Mutations in a minibinder against a GCN5 family acetyltransferase

The target was a GCN5 family acetyltransferase from Bacillales.

Target sequence: MQIEDVFGDFPTLETERVILRKLTMDDAEDMYEYASDSEVAKYTTWEAHNSIEDSVGFLNFLIQKYNNKQLAPWGIMLKSNQKVIGTCGYMNWIPQINRAELAYALSREFWGKGIMTEAANEILEFGFDKMKLNRIEAFCLSENAGSKALMRKIGMKHEGTLLEYIYLKGAYRDVDIRALLRRDYVKL

Starting binder: VDYSKMTPKELRAVAKELSERGTSEQRREAIKAADVALEGAPGNPKVYSDVMEALEFLYSRRVK

In silico complex, binder last:
């Protein structure tokens, strides 16, 4: 299975509260609102956006990936107000061994409301059913309690802590690795 | 350093270094140069490939 066999016609997904869709340049202000929040970026590998130009640049990059039928994240659009409030998707998909990495970001306004859990569960189902994944893994800084709580809620199991694994934001950081296997996945 | 004067191949190489050790300002400037290079040679697959790899380094600083 090639990446373009799945992402050549980028799938739109739907849950109770959100639409998971391609991002467009019209989403730039919505993206800037959450991506400029230092608390959203605190434990990420990317720097908080400094101006709308940072968000426009990132959206242009994602649009190139969509157009090239490459792996790219879903935008999380809240149905109630049509606002993009975050991203969720796969990176580092290795089709030969049916493995991919999950990554995400969410507006701080929507933390603690079950929205990312809802979106992530839909994307996990897509990964196991449509992408035929066997293993979905995720990494986060060991001090990122919010990410660890989310990964536990979606059924990911802790596999280890990699000590001083990355130099990030001025320091060496410990990284947790978690995964969910197909054999352990329970469809809701 | 003036990233706008780099070839796409040079920009790809420096983007890898900047993703690990660069400042936020250096990465932003490299992204701008990559965007200009992409617009300046539409449909050139070698330029496109080098520039997209540079942008991947600059945007996708994954935990590895």
């Amino acid at each position: 299975m090639q990446i373009e066999d799945v992402f050549g016609d980028f799938p739109t997904l739907e849950t109770e509260r959100v639409i998971l869709r391609k991002l467009t340049m019209d989403d730039a202000e919505d993206m800037y609102e959450y991506a400029s929040d230092s608390e959203v970026a605190k434990y990420t590998t990317w720097e908080a956006h400094n101006s709308i130009e940072d968000s426009v640049g990132f959206l242009n990059f994602l649009i190139q990936k969509y157009n090239n039928k490459q792996l790219a994240p879903w935008g999380i659009m809240l149905k109630s107000n049509q606002k993009v409030i975050g991203t969720c998707g796969y990176m580092n998909w290795i089709p030969q061994i049916n493995r991919a990495e999950l990554a995400y970001a969410l507006s701080r306004e929507f933390w603690g409301k079950g929205i990312m859990t809802e979106a992530a569960n839909e994307i996990l189902e897509f990964g196991f059913d449509k992408m035929k994944l066997n293993r979905i893994e995720a990494f986060c800084l060991s001090e990122n309690a919010g990410s660890k709580a989310l990964m536990r809620k979606i059924g990911m199991k802790h596999e280890g802590t990699l000590l001083e694994y990355i130099y990030l934001k001025g320091a060496y950081r410990d990284v947790d690795i978690r995964a969910l296997l197909r054999r352990d996945y329970v469809k809701l | 350093v003036d990233y706008s004067k780099m070839t796409p191949k040079e920009l790809r190489a420096v983007a890898k270094e900047l993703s690990e050790r660069g400042t936020s300002e250096q990465r932003r400037e490299a992204i701008k140069a990559a965007d200009v290079a992409l617009e300046g040679a539409p449909g050139n697959p070698k330029v496109y490939s080098d520039v997209m790899e540079a942008l991947e380094f600059l945007y996708s600083r994954r935990v590895k």

All structures, and all gains or losses in binding, were computed rather than measured.

1. E20L+D35H greatly increased predicted affinity and became the incumbent, the design on which further mutations were made. In the binder's second helix, D35 had made no steady contact, whereas H35 lay against target G57 and N60, hydrogen bonding to N60 and the G57 backbone. In the first helix, L20 replaced an unengaged glutamate but only grazed target Y167, although neighboring binder R21 now reached target Y167 and Y172. Either mutation could have contributed.

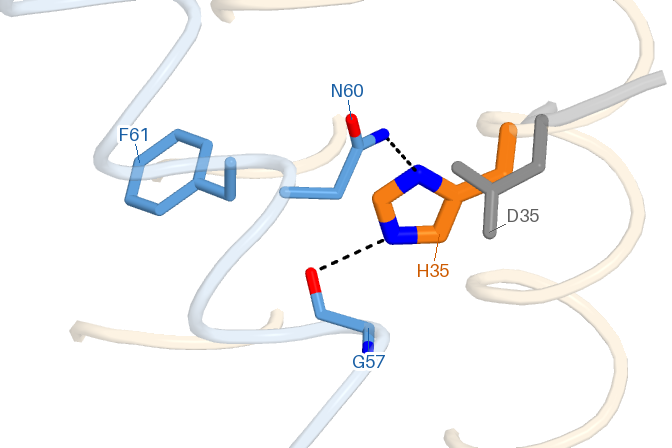
D35H beside target G57, N60 and F61, with the old side chain gray, the new one orange and target residues blue. Dashes in these pictures mark polar contacts in a single prediction; only those that persist from model to model count as bonds in the text.

2. With R21M+Y59H, the modelled interaction became much weaker than the incumbent's. In the loop after the binder's first helix, M21 still touched target Y167 but lacked arginine's hydrogen bond to Y172. In the third helix, H59 stayed against target F58 and F61 but lost tyrosine's hydrogen bonds to the G57 and F58 backbone. Packing alone was apparently insufficient at one or both positions.

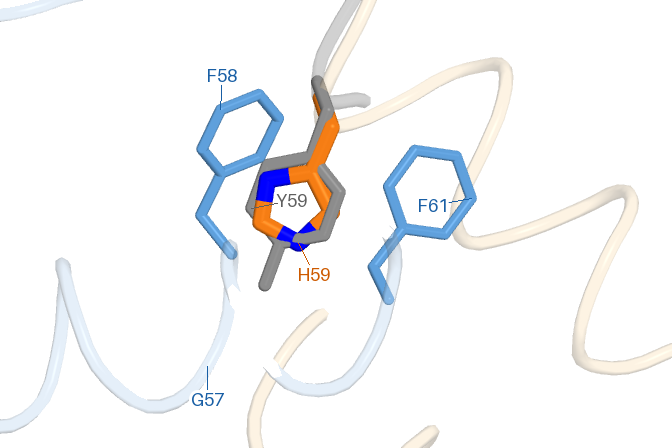
Y59H with target G57, F58 and F61.

3. M52T was predicted to be highly damaging. Methionine in the binder's third helix had rested on target F61 and Q64, while threonine scarcely reached F61, and the binder shifted its position. A long, flexible, nonpolar side chain probably fitted this aromatic surface better than a short, polar one.

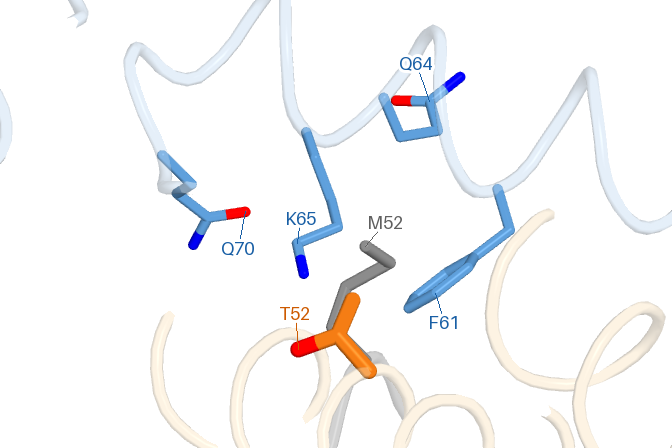
M52T with target F61, Q64, K65 and Q70.

4. For R21F+R61E, predicted affinity was lower than the incumbent's. Binder F21 lost the contacts with target Y167 and Y172. In the binder's C-terminal tail, E61 gave up hydrogen bonds to target T45 and Y167 for packing and a hydrogen bond with W46. The rest of the tail gained contacts with target T45 and lost others with M91, N92 and F139, so the cause was ambiguous.

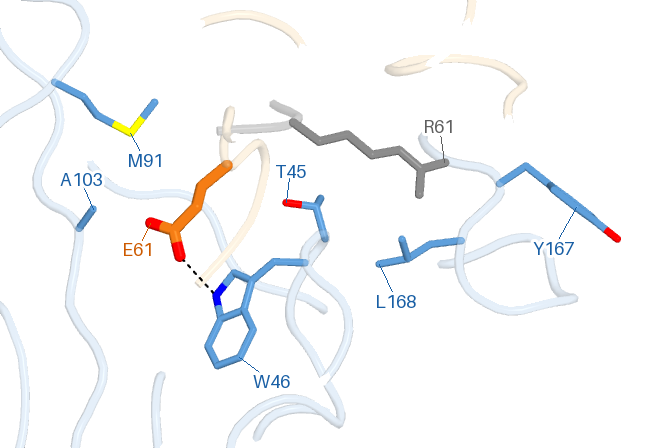
R61E among target T45, W46, M91 and Y167.

5. R21F alone decreased predicted affinity. Arginine had lain along target Y167 and donated a hydrogen bond to Y172, but phenylalanine found no lasting partner. These tyrosines seemed to prefer a long, polar-tipped side chain to another ring. This mutation could account for the previous result, leaving the effect of R61E uncertain.

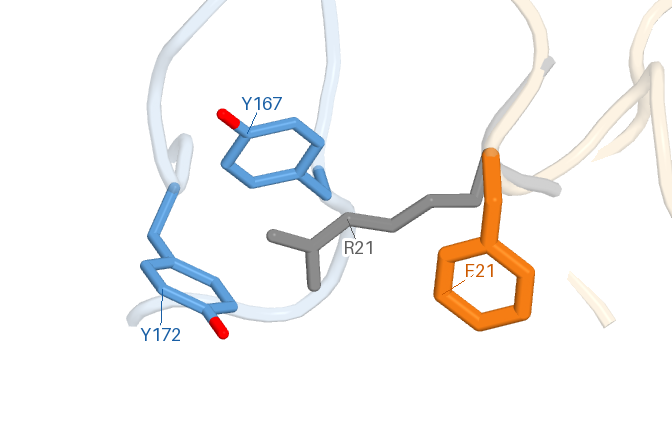
R21F with target Y167 and Y172.

6. K64N improved the modelled interface and was carried forward. The binder's terminal lysine had only brushed target Y165. Asparagine instead nestled against target A103 and Y104 and hydrogen bonded to the backbone of L102, Y104 and F139, while its own backbone bonded to F139 and N144. A compact amide both donates and accepts hydrogen bonds, which likely suited these strands. Nearby, binder R62 left target M91 and N92, and binder S60 gained a backbone hydrogen bond to target T45.

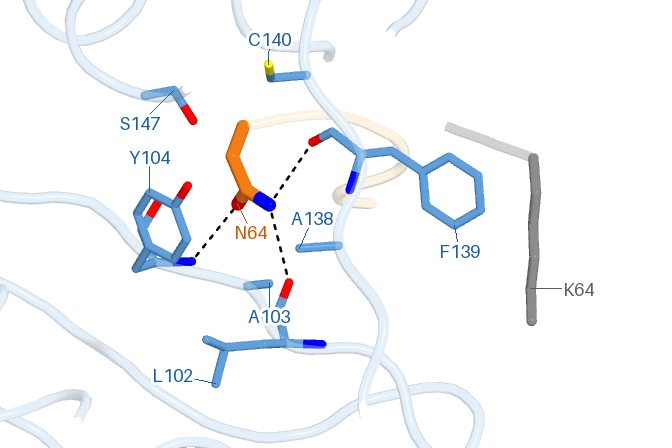
K64N with target L102, A103, Y104 and F139, the old binder laid onto the new pose.

7. After H35T, the modelled interaction was weaker. Threonine made only glancing contact with target N60, losing histidine's packing and hydrogen bonds at G57 and N60. It was probably too short to span the gap between the helices, which suggested that H35 had contributed in the first trial.

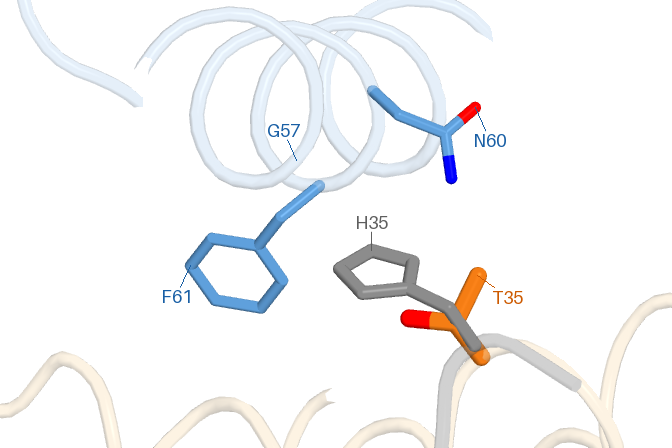
H35T with target G57, N60 and F61.

8. P42K was predicted to be advantageous and joined the incumbent. Neither residue, in the loop between the binder's second and third helices, steadily touched the target. Binder Y48 traded packing against target Q64 and N68 for a hydrogen bond to Q64, and binder R61 met target M91. Removing proline may have relaxed the loop, but the contacts did not clearly explain the gain.

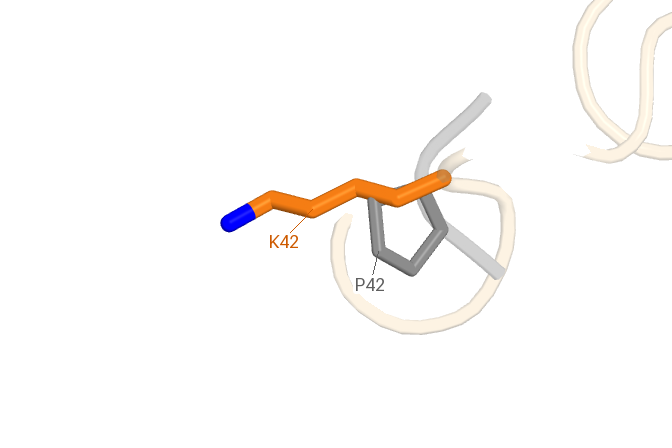
P42K, with no target residue close enough to be drawn.

9. Under L38Q+M52L, the modelled interface deteriorated sharply. In the binder's second helix, Q38 replaced leucine's packing against target Q64 with a hydrogen bond. Binder L52 lost methionine's contact with that glutamine and hardly touched target F61. Hydrogen bonds to target N60 and N68 also disappeared. Both mutations thinned the packing over one patch, so neither could be blamed alone.

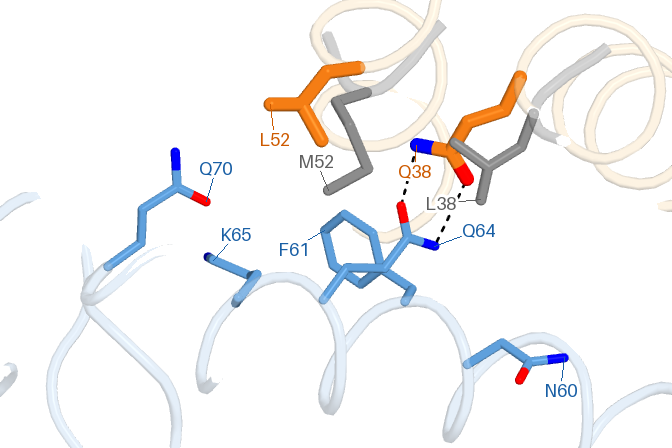
L38Q+M52L with target N60, F61, Q64 and K65.

10. R27K left predicted affinity essentially unchanged, and the incumbent kept its arginine. Both side chains formed a salt bridge from the binder's second helix to target E47, suggesting that positive charge mattered more here than shape.

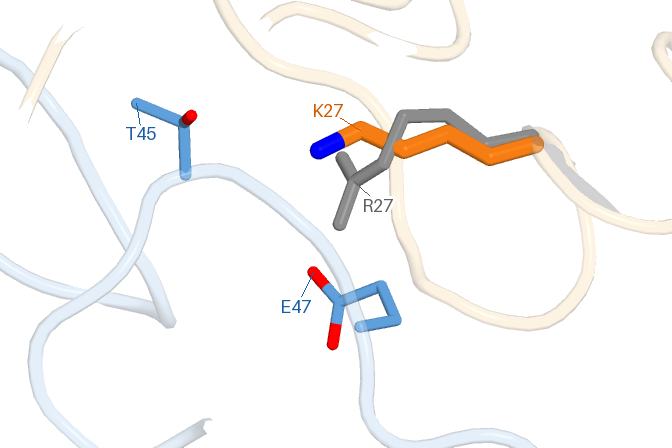
R27K with target T45 and E47.

11. S60T was predicted to be tolerated, without displacing the incumbent. This tail position hydrogen bonded to target T45 through its backbone before and after, which probably made the extra methyl group unimportant.

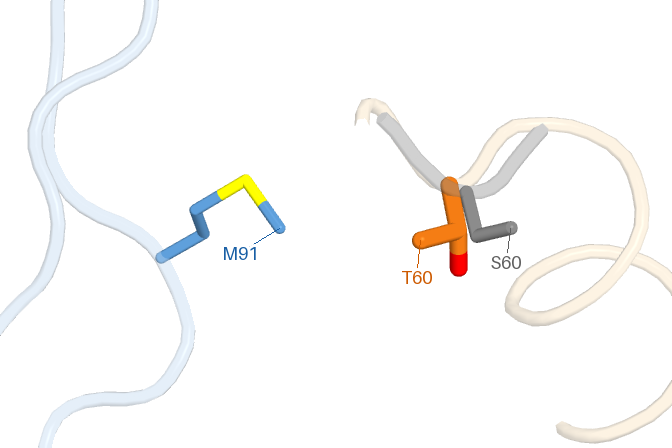
S60T near target M91.

12. H35V+R62L lowered predicted affinity. Binder V35 still touched target G57 but could not replace histidine's hydrogen bonds, and binder L38 lost contact with target Q64. In the tail, L62 preserved arginine's packing and backbone hydrogen bond with target T45. Position 35 was therefore the likelier cause, although R62L was not tested alone.

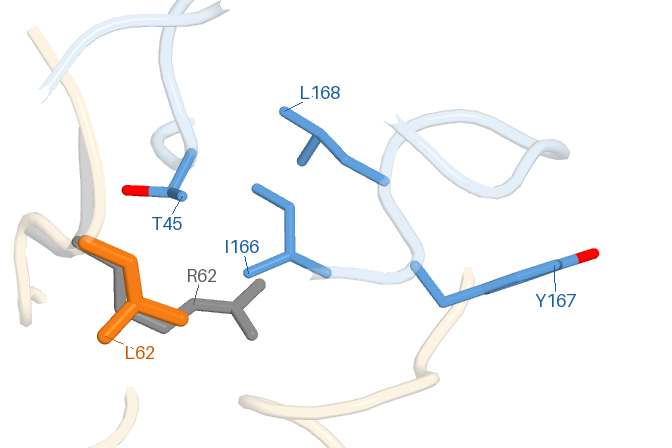
R62L with target T45, I166, Y167 and L168.

13. With H35T+N64H, predicted affinity decreased. Binder T35 again just skimmed target N60. Binder H64 abandoned asparagine's hydrogen bond network to lie against target Y165, and the binder shifted, losing the backbone bonds from its S60 and R62 to target T45. The ring may have been too bulky for the asparagine site, but H35T had been damaging by itself.

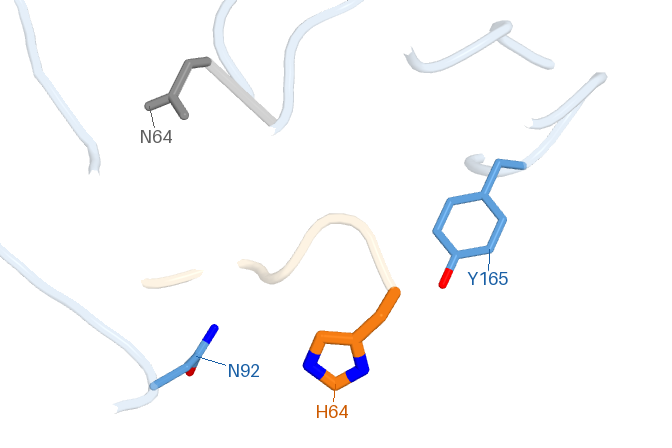
N64H with target N92 and Y165, the old binder laid onto the new pose.

14. M52Y made the modelled interaction far weaker. Tyrosine kept contact with target F61 and added packing and a hydrogen bond at Q70, but left Q64. Binder L38 also parted from target Q64, and binder H35 lost its hydrogen bond to target N60. The rigid ring probably disturbed a fit that flexible methionine allowed, at a cost the new contacts did not repay.

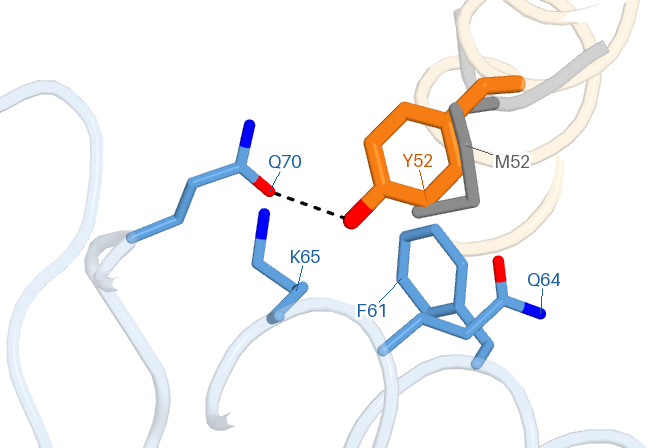
M52Y with target F61, Q64, K65 and Q70.

15. S24K+Y59R was predicted to be severely damaging, and the binder could not be placed reliably on the target. In the incumbent, S24 in the second helix had hydrogen bonded to target E47, and binder Y59 had covered target F58 and F61. Crowding at the first site or a charge on the aromatic patch might have been responsible, but no trustworthy new contacts were available to decide.

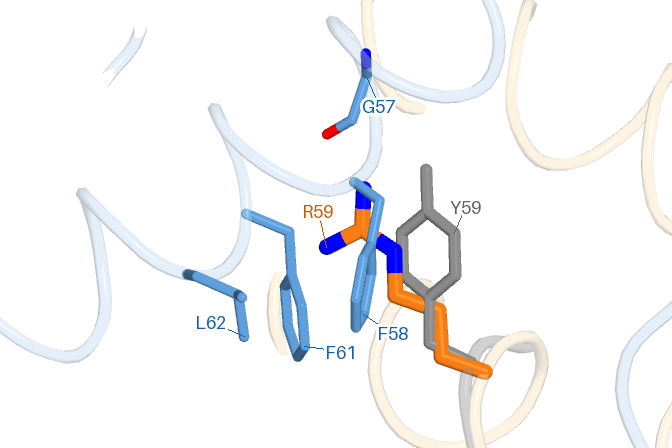
Y59R with target G57, F58, F61 and L62, the variant laid onto the earlier design's pose.

The best design carried E20L+D35H+P42K+K64N, and its predicted affinity was much higher than that of the start.

Final binder: VDYSKMTPKELRAVAKELSLRGTSEQRREAIKAAHVALEGAKGNPKVYSDVMEALEFLYSRRVN

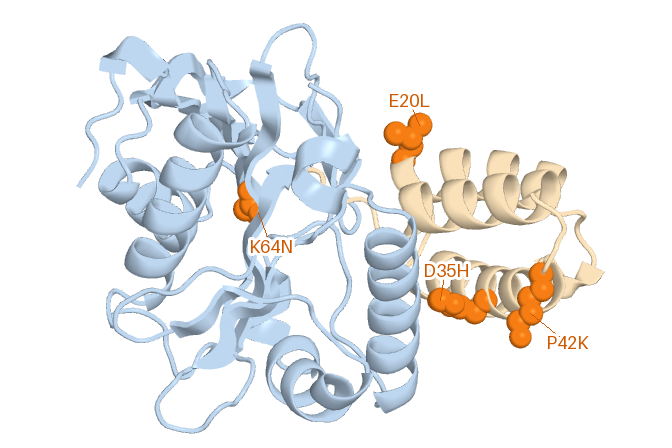
The final complex, with the target pale blue, the binder pale orange and side chains that differ from the start as orange spheres.

Along the target helix bearing F58, F61 and Q64, the predictions favored a binder with flexible methionine at 52, hydrogen bonding histidine at 35 and, on evidence from paired mutations only, leucine at 38 and tyrosine at 59. Elsewhere they favored arginine at 21 for target Y167 and Y172, and a small amide at 64 for the backbone of the target's strands. Lysine was preferred to proline at 42, despite making no steady contact. Either arginine or lysine served at 27, and either serine or threonine at 60. The predictions argued against shortening M52 or making it aromatic, placing small branched residues at 35, and exchanging R21 for phenylalanine.